# Changing a nanobody at the surface of a nucleoside-diphosphate kinase

The binder covers a patch of β-strands and neighbouring helices, where charged groups lie among nonpolar side chains. This surface belongs to a nucleoside-diphosphate kinase from an unclassified member of the Bacillota. The binder is a nanobody with three variable loops, CDR1, CDR2 and CDR3, numbered here sequentially and not by an antibody scheme. Every structure and every effect on binding described below is predicted by computation, not measured.

Target sequence: MASRTFIMLKPDAIEKSLENEILAFFKDYGIEVVRWKTVTVDEPLIMSHYQEIIDRLNLPDFPNRIRAYFVGKTVRIFEMESKENNVVAKVRELIGTTDPSKAGADTIRGKYSNDSMELAKQQERLVHNLIHASDSDENAYKEIELWFK

Starting nanobody: DVQLVESGGGLVQAGGSLRVSCAASGRTLFIEQEGWFRQAPGKEREFVAAILYALRFKYYADSVKGRFTISRDSAKNTVYLQMNSLKPEDTAVYYCAASLQGNRKLFGKADGYDYWGQGTQVTVSS

Folding the sequences together gives this model.
Amino acid sequence: MASRTFIMLKPDAIEKSLENEILAFFKDYGIEVVRWKTVTVDEPLIMSHYQEIIDRLNLPDFPNRIRAYFVGKTVRIFEMESKENNVVAKVRELIGTTDPSKAGADTIRGKYSNDSMELAKQQERLVHNLIHASDSDENAYKEIELWFK
Amino acid sequence: DVQLVESGGGLVQAGGSLRVSCAASGRTLFIEQEGWFRQAPGKEREFVAAILYALRFKYYADSVKGRFTISRDSAKNTVYLQMNSLKPEDTAVYYCAASLQGNRKLFGKADGYDYWGQGTQVTVSS
């Protein structure tokens, strides 16, 4: 049975026109697009997406940084599939670590982002790391349902 | 919120050529796939061709491969279907369709599209 995951190209990836490069990167590993959509992000949607993290961190400024990065911006969302049953883990390996300055040069974030957690802290914003990918099969299902509603 | 208007249909002799056009207006920046379907009298609507923007794929029904070409002019928000070597069996109303969601498994089915034009008649005489 094919496995599924969710990815989102964040506003910085769209602004850099990286869509074709990123999708080609996944295709080389047999990870193919099933559905896709261009979305102008509204606040209820992105807050639903981040709700578990918002609750866990309980940091007053975190929701404001989410708003600044996403609301009113354009993203592209994708439901991805692979014939192998490990696509969630494989996609997260391929995108690299959250901090692009520490991501391997052979990962999406390492190859295409010039940002860092250090610079983002200095500028009081979220790090611009190009792409979101679901962190578990359960969250992949939830995120696909949320974004492709 | 998306409107589609077909044009260019008409009467043509077998072996001839015709180009139909589909002009889109409204939320055109969010269109992810466009397709052509056709329906002959007494028959079900059938898939003809599609263009999948994010994937840069063009796909054709077997009955039209090698004869029909789909193309897009993004500056004009217009999709074309060039129909060559026309046969009487190509006689149908041709419908343009669009979706704000791309789907690799539904682009060949009417259910994969949310917006439809009124259609343009193509008649191929023997």

Each trial changes the running best, initially the starting nanobody, and is compared with it.

## L to W at position 100, Q to W at position 101

What do two adjacent tryptophans do in CDR3? The design ranks far lower. Binder L100 only grazes target K37, while binder Q101 hydrogen-bonds to target R35 and rests against F148. With both replaced, the binder has no reliable predicted placement. Crowding or the loss of the glutamine's bond could be responsible.

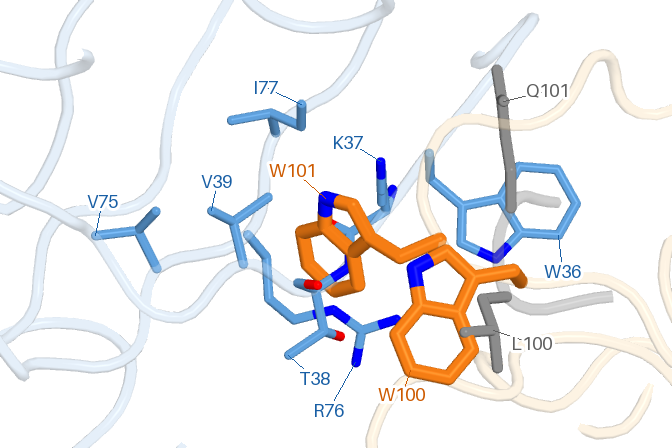
Q to W at 101 and L to W at 100, laid onto the earlier pose near target W36, K37 and R76, with old side chains gray, new ones orange and target residues blue. Throughout, dashed lines are the polar contacts of just the one model drawn; a bond that most other predictions lack is treated as absent in the text.

## L to F at position 29, K to T at position 58

How does an aromatic ring in CDR1 fare alongside a smaller, uncharged residue in CDR2? The pair ranks higher and becomes the running best. Binder L29 has no lasting contact with the target, but F29 lies against target T38 and T74, plausibly because a broad ring can cover their methyl groups. Position 58 stays clear of the target either way. The ring is the likelier contributor, though the changes are not tested apart.

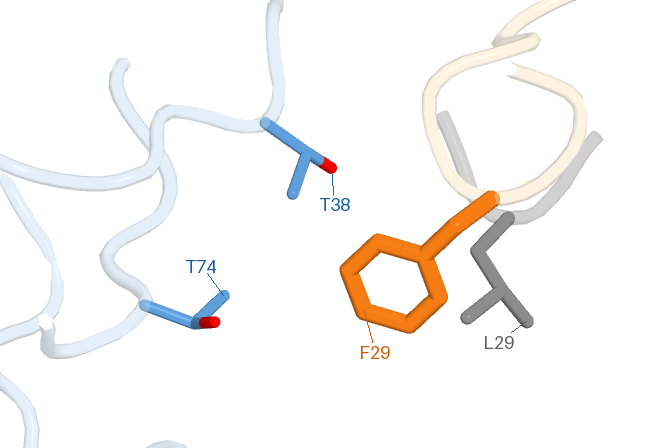
L to F at 29, with target T38 and T74.

## E to L at position 32

What if a CDR1 acid becomes a hydrocarbon of similar size? It ranks far lower, and the complex can no longer be modelled with confidence. Binder E32 hydrogen-bonds to target W36 and T38, including the T38 backbone, leans on W36 and K37, and forms a salt bridge with R76. Leucine offers bulk but neither charge nor side-chain hydrogen bonds, so the polar network appears to be what matters.

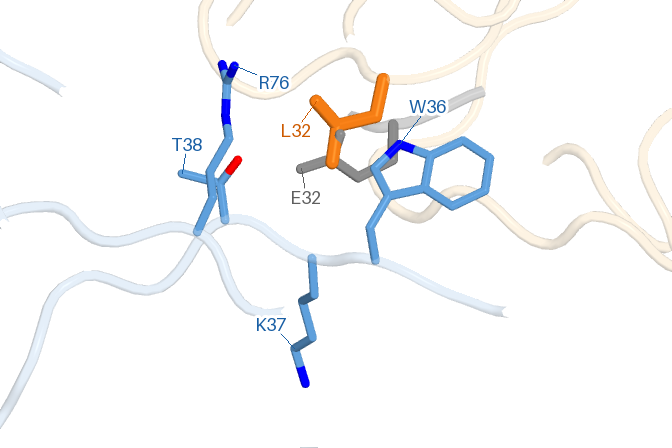
E to L at 32, with target W36, K37, T38 and R76.

## F to Y at position 57

Does adding a hydroxyl to this CDR2 ring matter? The design ranks about the same, and F57 stays. The phenylalanine just brushes target K27, whereas tyrosine hydrogen-bonds to it. A lysine is readily satisfied by water, which may be why the new bond adds so little.

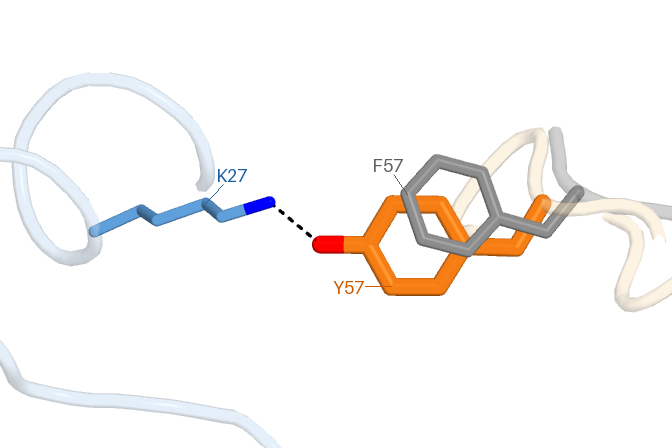
F to Y at 57, with target K27.

## A to L at position 54, Q to I at position 101

How about larger nonpolar bulk in CDR2 together with a nonpolar residue in CDR3? This variant ranks far lower and yields no dependable pose. In the running best, binder A54 sits against target W36, and Q101 meets target R35 and F148. Leucine needs more room than alanine, and isoleucine cannot make glutamine's hydrogen bond. This trial alone cannot say which matters.

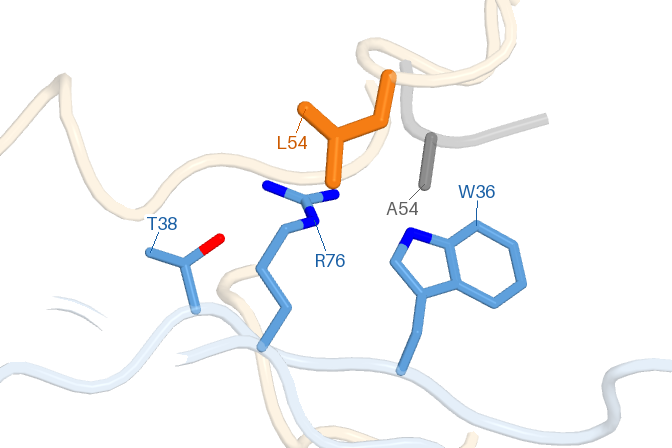
A to L at 54, laid onto the earlier pose beside target W36, T38 and R76.

## G to K at position 102

What happens when a CDR3 glycine gains a long, charged side chain? The result ranks far lower, with the binder's position left uncertain. Binder G102 makes a backbone-to-backbone hydrogen bond with target W36. Lysine has the same backbone groups, so the likely trouble is that its side chain blocks the close approach, or that the loop needs a bend that glycine adopts more easily.

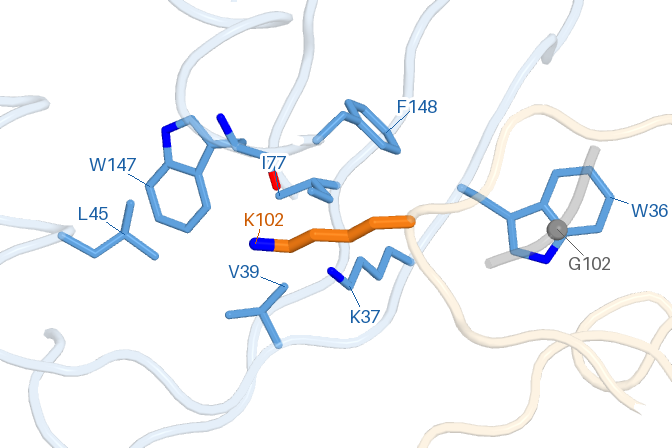
G to K at 102, laid onto the earlier pose near target W36, K37 and F148.

## Q to I at position 101, D to G at position 111

Where does isoleucine at 101 leave the design when paired with a glycine later in CDR3? Far lower in rank, without a trustworthy model of the complex. Binder D111 has no regular target partner, though it could help shape the loop. Suspicion falls more on losing Q101 and its bond to target R35, since that loss recurs in designs that rank far lower.

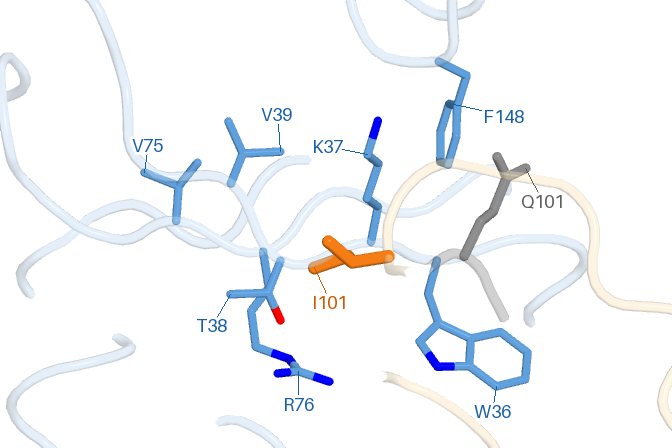
Q to I at 101, laid onto the earlier pose near target W36, K37 and F148.

## R to K at position 56, N to K at position 103

What comes of placing a lysine in each of CDR2 and CDR3? The design ranks far lower, and no convincing placement emerges. Binder R56 lies against target N20, and binder N103 against target R35. The first change preserves charge, while the second brings a positive charge near an arginine. Repulsion there is a reasonable but untested explanation.

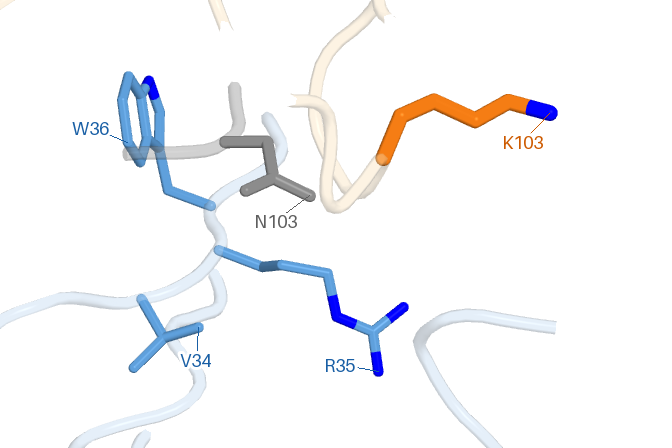
N to K at 103, laid onto the earlier pose beside target V34, R35 and W36.

## R to H at position 56

And histidine at this CDR2 position, by itself? The rank is essentially unchanged, so R56 remains. Binder H56 keeps the contact with target N20 and adds a hydrogen bond to it. Arginine seems dispensable here, and once again an extra hydrogen bond brings no clear gain.

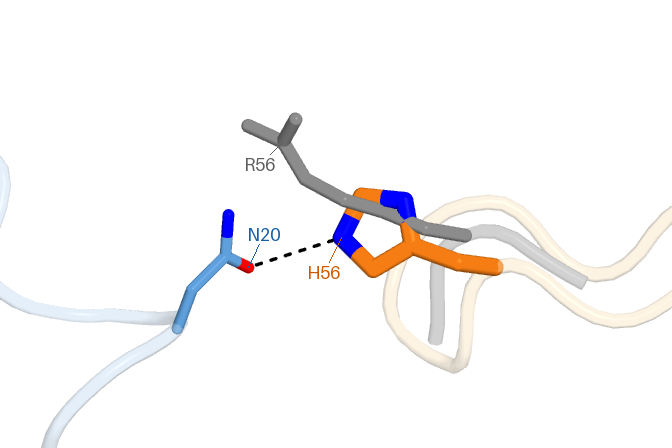
R to H at 56, with target N20.

## Q to S at position 33, L to Q at position 100

What follows from a shorter side chain in CDR1 and a polar one in CDR3? Together they rank far lower. Binder S33 loses the faint touch Q33 has with target W36, and Q100 skims target K37 as leucine does.

The larger differences lie elsewhere. Binder E32 loses its hydrogen bond to W36 and its salt bridge with target R76, and binder A54 leaves W36. New contacts, from binder E32, Q101 and F107 to target T38, K37 and W36 respectively, do not compensate. Residues that hardly touch the target may still position those that do.

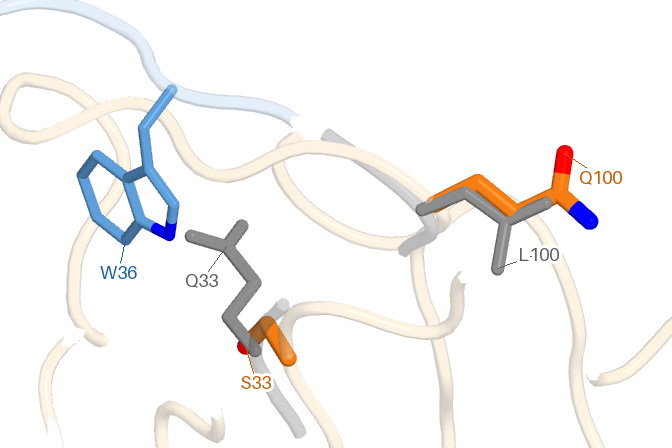
L to Q at 100 and Q to S at 33, with target W36.

## R to Y at position 56, G to T at position 102

How do tyrosine in CDR2 and threonine in CDR3 fare together? They rank far lower, leaving the pose unresolved. Binder R56, beside target N20, has already proved replaceable by histidine, whereas G102, bonded to the target W36 backbone, has not tolerated lysine. Even threonine may be too much side chain at 102, although tyrosine cannot be cleared.

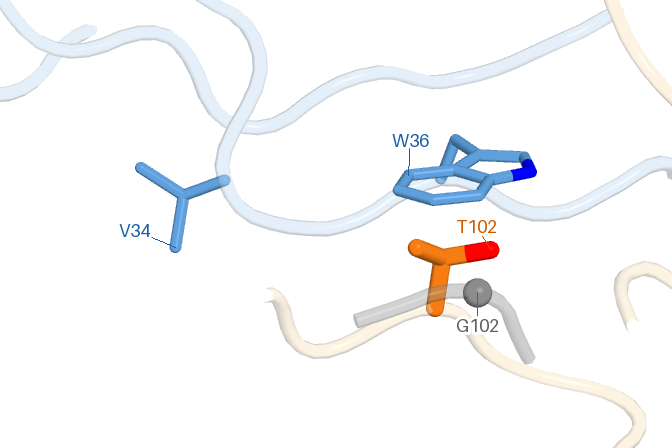
G to T at 102, laid onto the earlier pose beside target V34 and W36.

## L to P at position 100, K to E at position 105

What do a proline and a charge reversal do to CDR3? The variant ranks far lower. Binder K105 forms a salt bridge with target E81 but sits near the positive target R4. E105 reverses this, pairing with R4 and sitting near the negative E81, and it also touches V34. P100 only brushes target W36 and K37.

Binder R104 gains a salt bridge with the target's E32, while the binder's own E32 loses contact with target K37. These exchanges do not clearly explain so large a drop; proline may strain the loop.

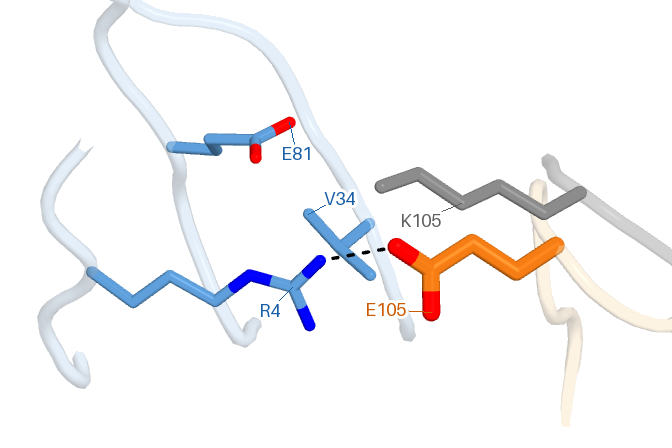
K to E at 105, with target R4, V34 and E81.

## F to K at position 57, R to V at position 104

What if CDR2 gains a positive charge while CDR3 gives one up? This design ranks higher, and both changes enter the running best. Binder V104 keeps the backbone hydrogen bond with target V34 and nestles against that residue, giving up arginine's bond to the target V33 backbone. Valine favors an extended backbone and suits a nonpolar neighbour, which may explain the gain. Binder K57 puts a like charge near target K27, hardly an obvious benefit, but neither change is tested alone.

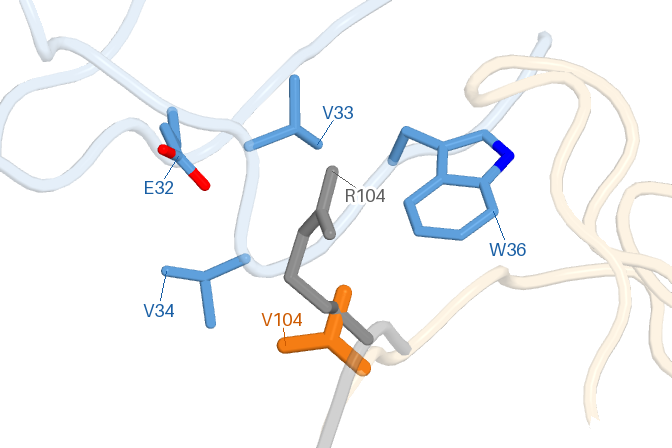
R to V at 104, with target E32, V33, V34 and W36.

## F to I at position 30, Y to W at position 53

What is the effect of removing a ring in CDR1 and enlarging one in CDR2? The pair ranks far lower. Binder I30 still meets target T38, but W53 loses tyrosine's light contact with target W36. Binder F29 comes away from target T38 and T74, and binder E32 from K37. Binder Q101 gains contact with K37, and K105 with target V34 and E81, so the cost may lie in a loosened CDR1. Either change could cause that.

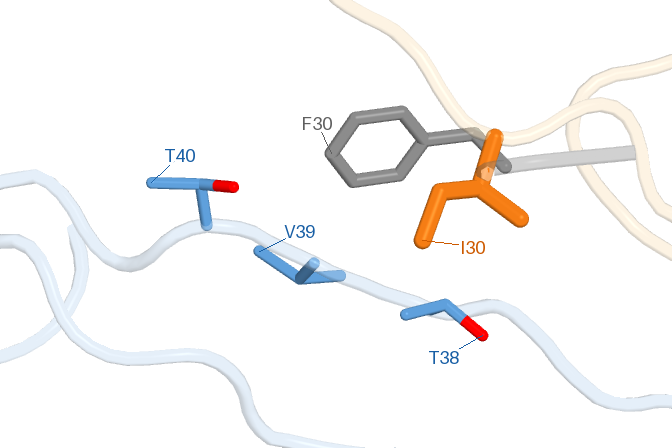
F to I at 30, with target T38, V39 and T40.

## E to Y at position 32, Q to E at position 101

How does the design respond when CDR1 loses an acid and CDR3 acquires one? It ranks far lower, and its placement becomes unreliable. Tyrosine at 32 cannot reproduce the salt bridge to target R76 and is unlikely to match the hydrogen bonds to W36 and T38. Glutamate at 101 might in principle pair with target R35, but losing binder E32, already costly with leucine, could mask any such effect.

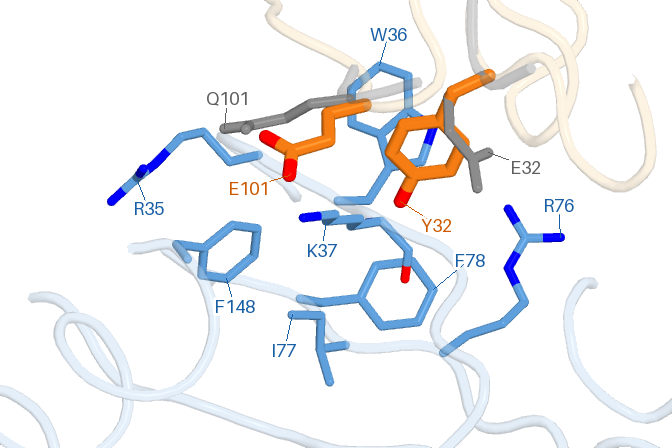
E to Y at 32 and Q to E at 101, laid onto the earlier pose near target R35, W36, R76 and F148.

## A to L at position 54

What does leucine at this CDR2 position do alone? It ranks higher and becomes the running best. Binder A54 reaches only target W36, while L54 also reaches E19, L23 and F78, apparently filling a largely nonpolar hollow. Binder V104 gains contact with W36 and K105 forms a salt bridge with target E81, though binder L55 leaves target V33. The earlier drop with this leucine therefore probably comes from its partner, I101, although positions 57 and 104 have changed since.

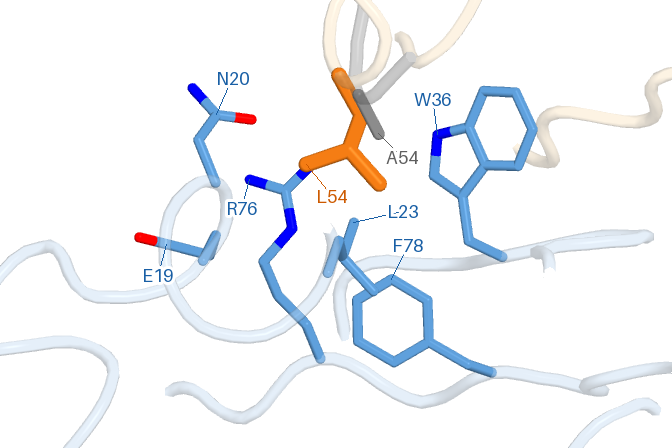
A to L at 54, with target E19, L23, W36 and F78.

## The resulting design

The overall best carries F29, L54, K57, T58 and V104. It ranks far higher than the start, and its interface is predicted with confidence.

Final nanobody: DVQLVESGGGLVQAGGSLRVSCAASGRTFFIEQEGWFRQAPGKEREFVAAILYLLRKTYYADSVKGRFTISRDSAKNTVYLQMNSLKPEDTAVYYCAASLQGNVKLFGKADGYDYWGQGTQVTVSS

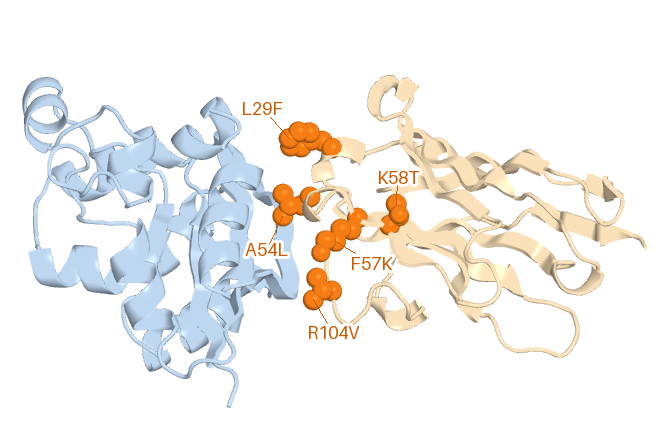
The final complex, with the target pale blue, the binder pale orange and the side chains that differ from the start as orange spheres.

## What the predictions favor

The modelled interface centres on target W36 and its strand. It favors glutamate at binder position 32 for the network with target W36, T38 and R76, and glycine at 102 for a close backbone approach. Glutamine at 101, against target R35 and F148, looks worth keeping, though it is never changed alone.

Around these, the predictions favor nonpolar side chains that fit. Leucine at 54 has the clearest support, joining binder L52 and L55 around target W36. Valine at 104 against target V34, and phenylalanines at 29 and 30 by target T74 and T38, rest on paired changes.

Extra hydrogen bonds from positions 56 and 57 bring no evident predicted benefit. The predictions argue against removing the acid at 32 or adding a side chain at 102. They also suggest caution with a positive charge at 103, a charge reversal at 105, and changes at 33, 53 or 100, where lightly touching residues may hold the loops in place.